Engineer: This site mixes charged side chains, mostly lysine and arginine, with tyrosines and a leucine spread over strands and loops. A binder has to accommodate the charges while covering the nonpolar surfaces between them. The target is a MORN repeat variant from Deltaproteobacteria bacterium ADurb.Bin135.

Target sequence: MIKAIFISFTLTGIFFSSSLFAETRIYDNNYKLKYRIKEDGRIYDKDYKPKGRIEDIRIYDENYNLKYRIDGDKIYDKNYNLKNRIDGDKIYDKNYNLKGRIEKKR

Starting minibinder, 77 residues: SEKEKKIKELEKQIKALKKERDKLEKKLDSLKAKEKKSSGAEKRTVKQQILVVPEQYEQVEDQLEEAYEELEEVKAQ

Co-folded model of the target and the binder:
Amino acid sequence: MIKAIFISFTLTGIFFSSSLFAETRIYDNNYKLKYRIKEDGRIYDKDYKPKGRIEDIRIYDENYNLKYRIDGDKIYDKNYNLKNRIDGDKIYDKNYNLKGRIEKKR
Amino acid sequence: SEKEKKIKELEKQIKALKKERDKLEKKLDSLKAKEKKSSGAEKRTVKQQILVVPEQYEQVEDQLEEAYEELEEVKAQ
Repeated sequence: MIKAIFISFTLTGIFFSSSLFAETRIYDNNYKLKYRIKEDGRIYDKDYKPKGRIEDIRIYDENYNLKYRIDGDKIYDKNYNLKNRIDGDKIYDKNYNLKGRIEKKR
Repeated sequence: SEKEKKIKELEKQIKALKKERDKLEKKLDSLKAKEKKSSGAEKRTVKQQILVVPEQYEQVEDQLEEAYEELEEVKAQ
């Protein structure tokens, strides 16, 4: 029951539900901003330099190269190696080490 | 023009906000280092500051978001 509550958000829903928020922010373990994600899927760094985009379940870099795939609460690289796990607002690596967090503003 | 004047004002504001963010990032780094070295009452004080400084940092990021959004609007006029 508790785990089901924390898994209720799909990673796709986290990023694309930002239409209720101005931007979604990704912070590292030291509370520093790494990425800003706009409601239309554009990904910027903390200084609004383009870094890529999210289209449905795919994450591309700024040159339109596929970098990652989203499958539920997991992020894989283009070769289907697991890179990250999402649990609520927290981002883990494949070994469950905490790497960052997600914050939706407004 | 009024448009160009407003753009310059927003760019100056953004530069100042980025400078403030840099100061807060350095403060976060210093506090994390001090937390590792400290004990007792000093460690509790540092931990309280670590609760506050991230909130100040997020407020600067909110102001940066607002400034960049306004800059885009002005440029689109």

Analyst: Every structure and outcome here is computed, with no measured affinity behind it. The binder's first helix reaches the target's loop residues Lys32, Lys46 and Asp47. Its second runs from target Tyr31 to Tyr48, presenting acidic groups to target Arg25, Arg36 and Lys38 on the strands. Each candidate is compared with the reference, the best design so far.

Engineer: Pro54, on the second helix, rests against target Tyr31. What does Pro54→His do?

Analyst: Computed binding goes up, and this becomes the reference. Histidine lies against target Tyr27 and Tyr31 and hydrogen-bonds to the Tyr31 backbone and Glu103. Binder Ile50 and Leu51 also meet that Tyr31, and binder Glu65 pairs with target Lys38. The polar ring probably helps, as may removing a proline from a helix.

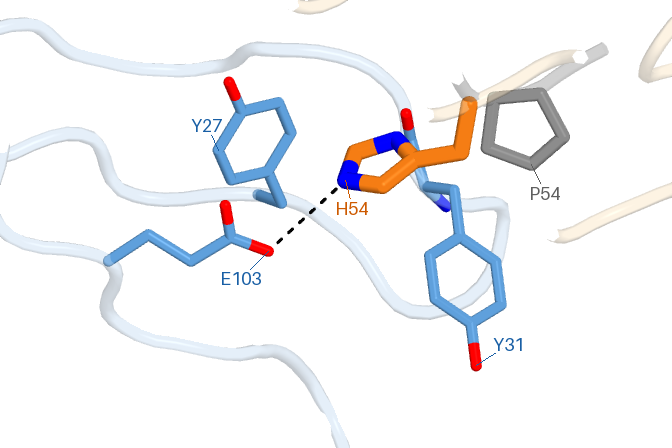
Pro54→His near target Tyr27, Tyr31 and Glu103, with the old side chain gray, the new one orange and target residues blue. In every panel, a dashed line is a polar contact in that particular model; the text follows the consensus of the predictions, so the two can differ.

Engineer: Binder Tyr57 lies against target Lys32 and Leu33, hydrogen-bonding to the latter's backbone. Binder Glu65 pairs with target Arg25 and Lys38 but sits against the like-charged Glu23. How does Tyr57→Leu/Glu65→Leu fare?

Analyst: It scores far below the reference, with no reliable placement on the target. Leucine can supply neither the hydrogen bond nor the salt bridges, so either mutation could be responsible.

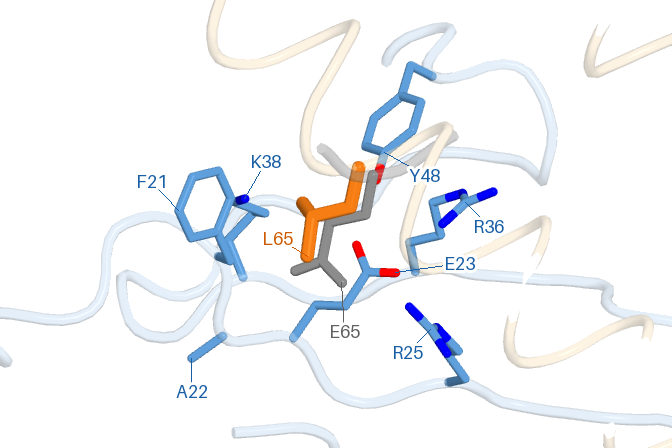
Glu65→Leu among target Glu23, Arg25, Arg36 and Lys38.

Engineer: Consider Arg21→Gln/Glu61→Val. Arg21, on the first helix, pairs with target Asp47 and bonds to the Lys46 backbone, close to positive Arg36. Glu61, on the second, pairs with that Arg36 and contacts target Arg25 and Leu33.

Analyst: Predicted affinity increases, and both mutations carry forward. Gln21 only grazes target Leu33 and Lys46, while Val61 nestles against target Arg25 and Leu33. Binder Asp22 gains a salt bridge to target Lys46 and binder Asp29 a hydrogen bond to target Asn30, though His54 loses its bond to target Glu103. Less repulsion or better nonpolar packing could explain the gain; the two aren't separated.

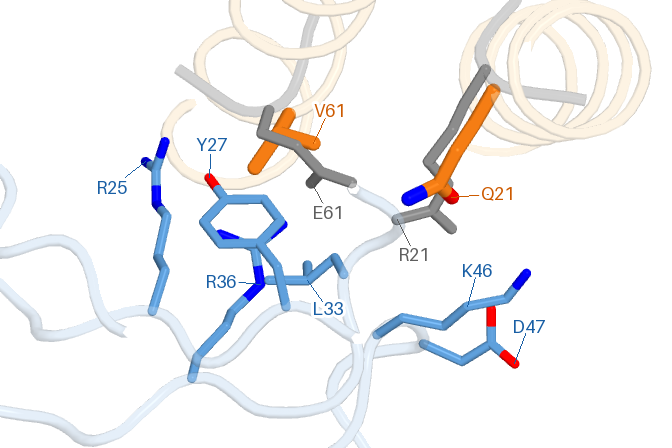
Arg21→Gln/Glu61→Val with target Arg25, Leu33, Arg36, Lys46 and Asp47.

Engineer: What about Asp29→Val/Ile50→His/Leu64→Ile? Asp29 bonds to target Asn30 and Lys32, Ile50 leans on target Tyr31, and Leu64 just brushes target Arg36.

Analyst: The modelled interface deteriorates sharply, leaving no dependable arrangement. Losing the aspartate's salt bridge is a plausible cause, but the other mutations may contribute.

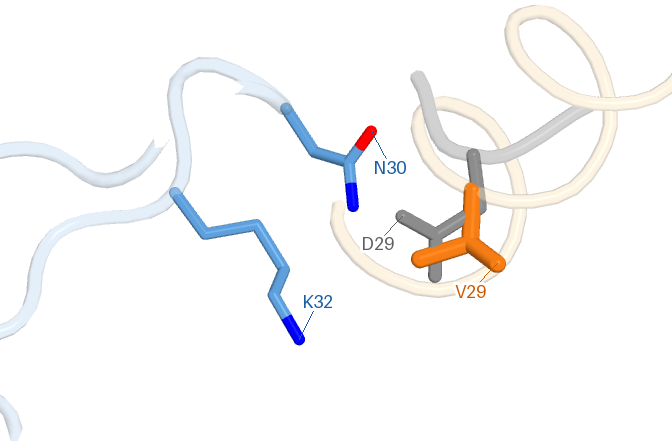
Asp29→Val beside target Asn30 and Lys32.

Engineer: And Tyr57→Met alone, replacing the ring against target Lys32 and Leu33?

Analyst: Computed binding goes far down, and the binder's position becomes uncertain. A flexible nonpolar chain apparently cannot stand in for the ring and its hydrogen bond to the target backbone.

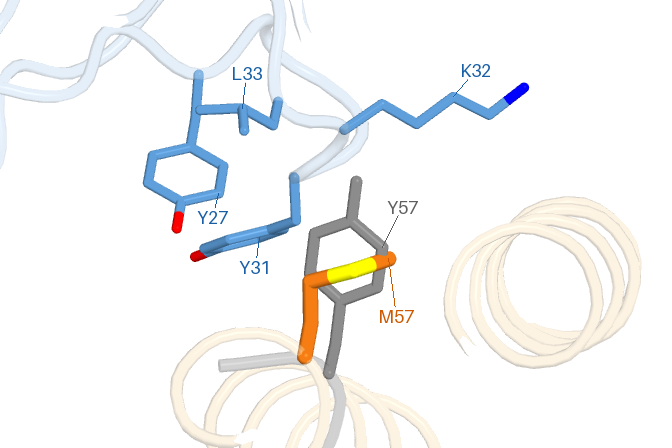
Tyr57→Met with target Tyr27, Tyr31, Lys32 and Leu33.

Engineer: Asp62, on the second helix, forms a salt bridge with target Arg25. What follows from Asp62→Trp?

Analyst: Predicted affinity decreases steeply, and no trustworthy complex emerges. The likely trouble is exchanging a small, complementary charge for a bulky neutral ring.

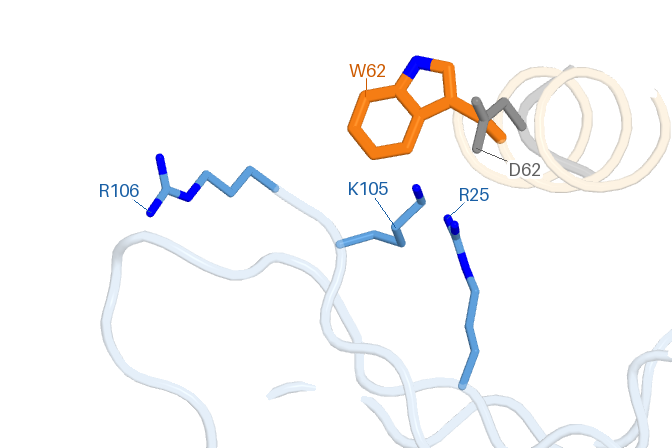
Asp62→Trp near target Arg25, Lys105 and Arg106.

Engineer: Farther along that helix, Glu69 pairs with target Lys38. How does Glu69→Tyr compare?

Analyst: It scores below the reference and is dropped. The tyrosine finds target Leu20, but that nonpolar contact seems not to repay the lost salt bridge.

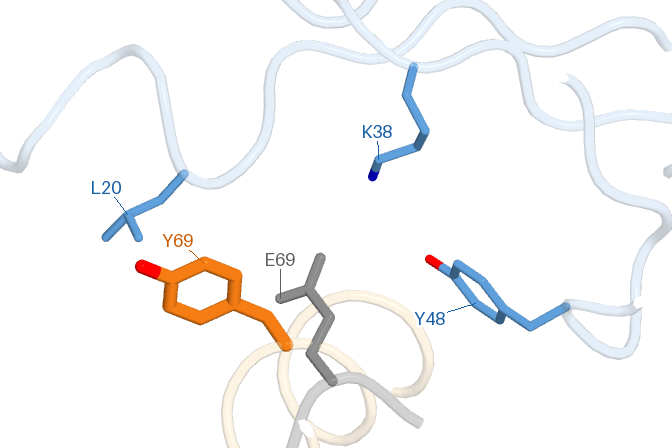
Glu69→Tyr with target Leu20, Lys38 and Tyr48.

Engineer: Glu25, on the first helix, lies along target Lys32 and pairs with Lys46, while binder Ile50 touches target Tyr31. What happens with Glu25→Tyr/Ile50→Gln?

Analyst: The modelled interface deteriorates greatly, and the new contacts can't be read with confidence. One mutation removes an acid between lysines and the other makes a packing residue polar; either might be costly.

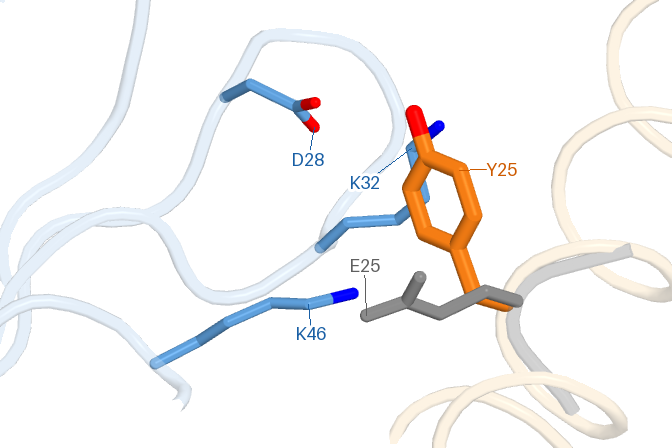
Glu25→Tyr overlaid on the reference's pose, near target Asp28, Lys32 and Lys46.

Engineer: Binder Tyr68 sits against target Tyr48 and hydrogen-bonds to the Asp47 backbone. What does Tyr68→Met give?

Analyst: Computed binding is essentially unchanged, so the reference keeps tyrosine. Methionine still covers target Tyr48. Binder Gln21 gains hydrogen bonds to target Arg36 and the Lys46 backbone, binder Lys18 trades its salt bridge with target Asp47 for a backbone bond, and binder Asp29 loses its bond to target Asn30. Packing may be what counts here, or these shifts may cancel.

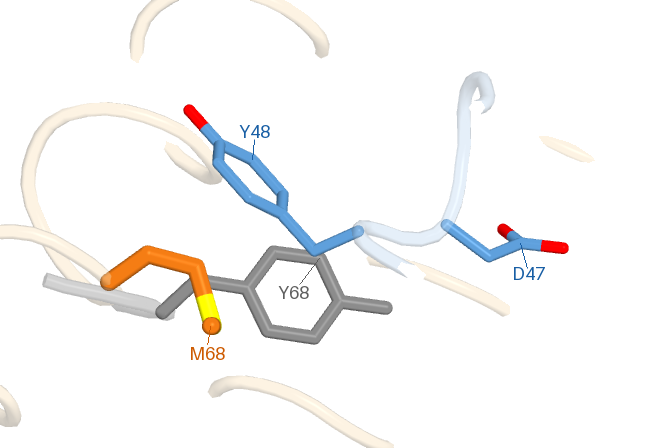
Tyr68→Met beside target Asp47 and Tyr48.

Engineer: Leu28, on the first helix, only skims target Asn30, Tyr31 and Lys32. What about Leu28→Ala?

Analyst: It scores far below the reference, without a credible docking arrangement. Those light contacts don't explain so large a loss. Leucine may support the packing between the binder's helices.

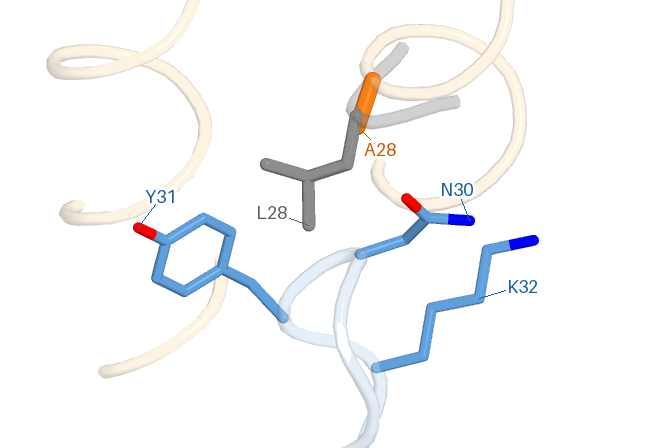
Leu28→Ala facing target Asn30, Tyr31 and Lys32.

Engineer: Glu25→Gln/Glu69→Tyr changes the partners of target Lys46 and Lys38, respectively. Where does it land?

Analyst: Predicted affinity decreases greatly, and the placement is unreliable. Glu69→Tyr alone costs less, which suggests that neutralizing Glu25 adds to the damage even though its shape is nearly preserved.

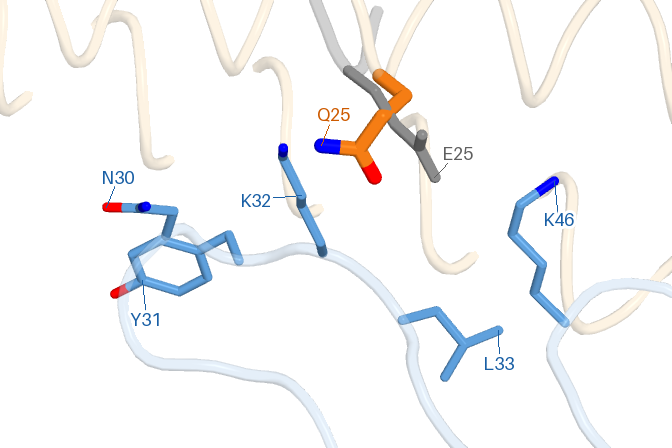
Glu25→Gln near target Lys32, Leu33 and Lys46.

Engineer: Tyr57→Trp offers target Lys32 and Leu33 a larger ring than the tyrosine they touch. What is the result?

Analyst: Computed binding goes down sharply, with no settled pose. The indole may be too bulky, or may put its hydrogen-bond donor in the wrong place.

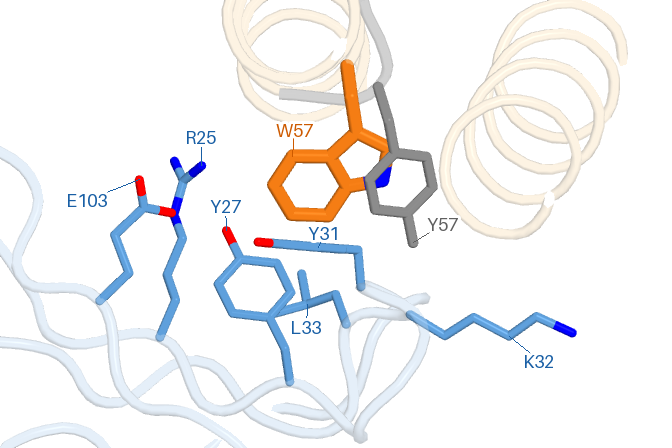
Tyr57→Trp among target Tyr27, Tyr31, Lys32 and Leu33.

Engineer: And Tyr57→Phe, which has the same ring without the hydroxyl that reaches target Leu33's backbone?

Analyst: This too scores far below the reference and cannot be placed reliably. Together with methionine and tryptophan, it suggests that the site needs both tyrosine's shape and its precisely positioned hydroxyl.

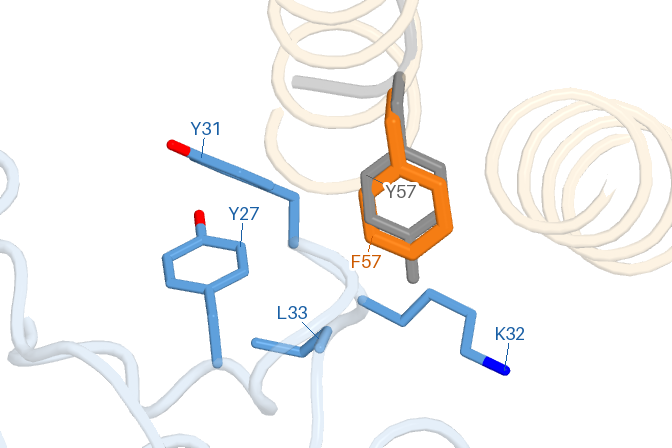
Tyr57→Phe overlaid on the reference's pose, with target Tyr27, Tyr31, Lys32 and Leu33.

Engineer: Take Asp29→Asn/Ile50→Leu/Val61→Phe. Asp29 engages target Asn30 and Lys32, Ile50 meets target Tyr31, and Val61 fits against target Arg25 and Leu33.

Analyst: The modelled interface deteriorates severely, leaving the contacts uncertain. Asparagine gives up a charge, leucine alters the branching, and phenylalanine may crowd valine's space. None can be singled out.

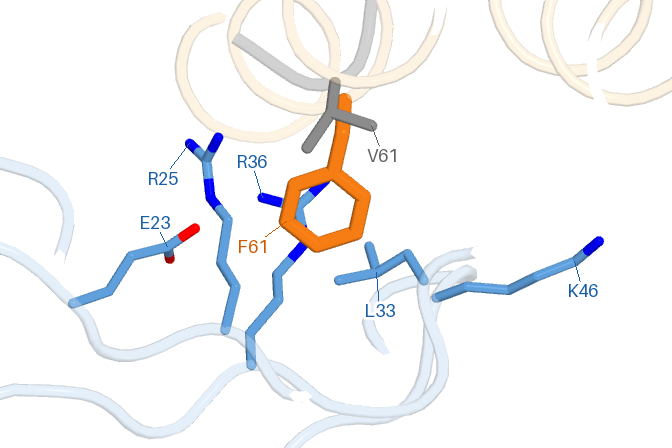
Val61→Phe overlaid on the reference's pose, near target Arg25, Leu33 and Arg36.

Engineer: What does Glu25→Asn do by itself, where the glutamate contacts target Lys32 and Lys46?

Analyst: Predicted affinity decreases by a wide margin, and no convincing complex forms. Asparagine is both shorter and neutral. The glutamine and tyrosine candidates also lack the charge, so losing it is a reasonable common explanation, although those carry other mutations.

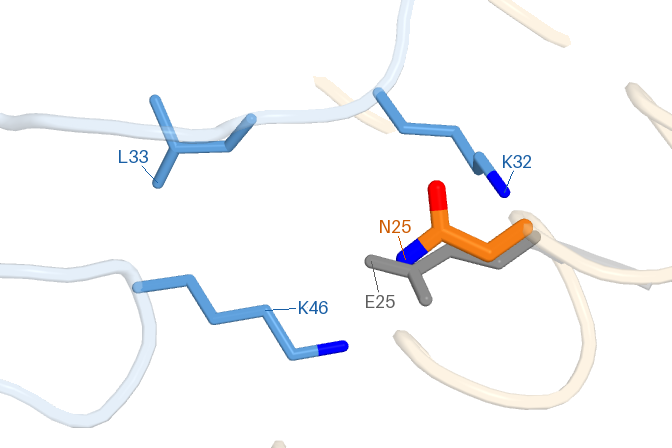
Glu25→Asn overlaid on the reference's pose, beside target Lys32, Leu33 and Lys46.

Engineer: Lys18, on the first helix, forms a salt bridge with target Asp47, and binder Val61 touches target Arg25 and Leu33. How about Lys18→Ile/Val61→Tyr?

Analyst: Computed binding goes far down, with no clear position for the binder. Both candidates with an aromatic residue at 61 fare poorly, hinting at limited room, but the lost salt bridge could also account for this one.

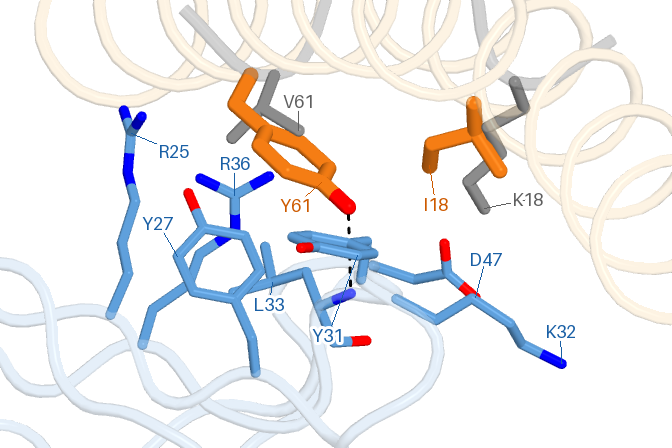
Lys18→Ile/Val61→Tyr with target Arg25, Leu33, Arg36 and Asp47.

Engineer: Glu72, toward the end of the second helix, makes only glancing contact with target Tyr44 and Tyr48. What comes of Glu72→Phe?

Analyst: The modelled interface improves, making this the reference. Phenylalanine settles against target Tyr48, although binder Asp22 loses its salt bridge to target Lys46. A nonpolar ring probably covers that tyrosine better than a carboxylate does.

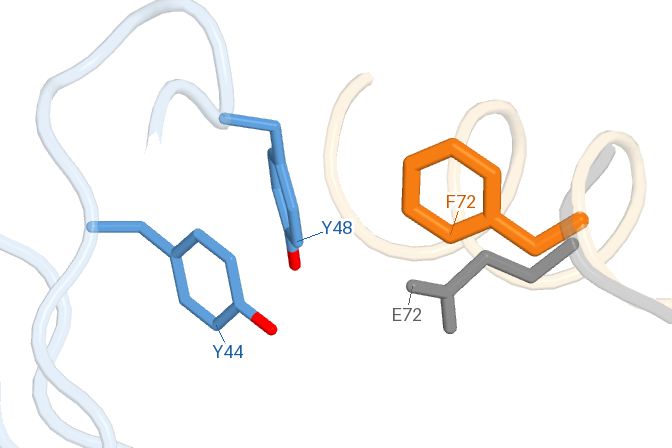
Glu72→Phe beside target Tyr44 and Tyr48.

Engineer: The binder's own Lys32, on the first helix, touches target Asn30. Its Gln59 and Lys75, on the second, have no lasting target contact. How does Lys32→Val/Gln59→Val/Lys75→Glu do?

Analyst: It scores above the reference, and all three mutations are kept. Val32 rests against target Tyr31 as well as Asn30, while Val59 and Glu75 still lack steady contacts. The added packing is a plausible reason, though indirect effects of the other two, including a more negative overall charge, could contribute.

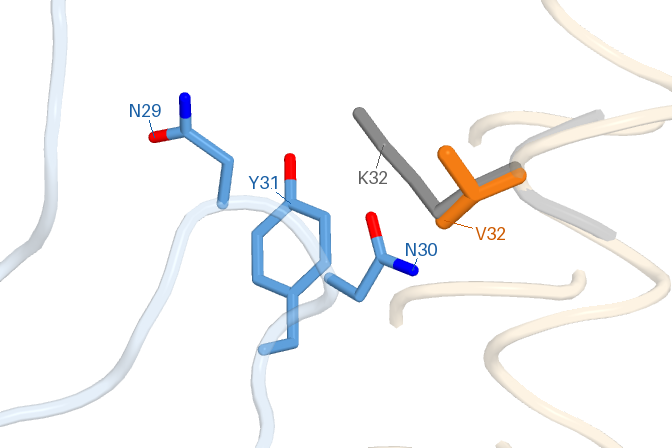
Binder Lys32→Val facing target Asn29, Asn30 and Tyr31.

Engineer: What about Asp29→Gln/Val32→Trp/Glu65→Tyr? Asp29 pairs with target Lys32, Val32 touches target Asn30 and Tyr31, and Glu65 bridges target Arg25 and Lys38.

Analyst: Predicted affinity decreases sharply, with no reliable pose, so the reference stands. Removing acids that meet positive target residues may be the cause, as may the added bulk.

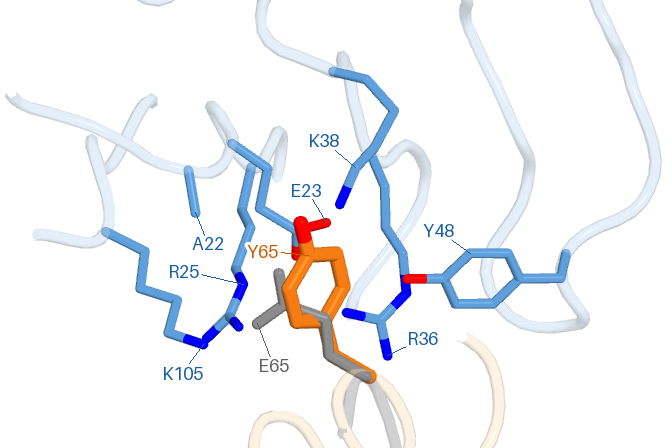
Glu65→Tyr overlaid on the reference's pose, among target Glu23, Arg25, Arg36 and Lys38.

Engineer: Which design comes out best overall?

Analyst: The one carrying Arg21→Gln/Lys32→Val/Pro54→His/Gln59→Val/Glu61→Val/Glu72→Phe/Lys75→Glu. It scores far above the start, and its interface is predicted with confidence.

Final sequence: SEKEKKIKELEKQIKALKKEQDKLEKKLDSLVAKEKKSSGAEKRTVKQQILVVHEQYEVVVDQLEEAYEELFEVEAQ

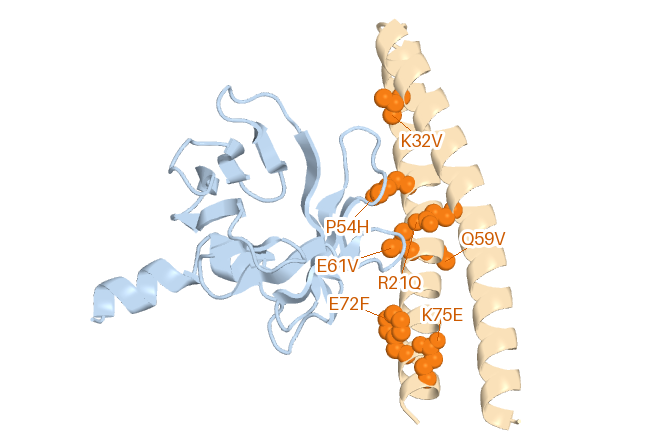
The final complex, with the target pale blue, the binder pale orange and side chains that differ from the start as orange spheres.

Engineer: So what does this target want from a binder?

Analyst: The predictions favor acids facing its positive residues: binder Glu25 at target Lys46, Asp29 at target Lys32, Asp62 and Glu65 at target Arg25, and Glu65 and Glu69 at target Lys38. Single mutations support this at 25, 62 and 69, while the case for 29 and 65 rests on combined changes. They also favor tyrosine specifically at 57, bonded to target Leu33's backbone.

Around the target's loop tyrosines, they favor close packing. Binder His54 bonds to target Tyr31's backbone, while binder Leu28, Val32 and Ile50 gather around that residue. Binder Phe72 covers target Tyr48, where either tyrosine or methionine at 68 appears to serve. Neutral Gln21 and compact Val61 are favored as a pair.

They argue against replacing Tyr57, shrinking Leu28 to alanine or neutralizing those paired acids, and less certainly against a large ring at 61. Nonpolar surface looks most useful where it reaches a target tyrosine while leaving those acids in place.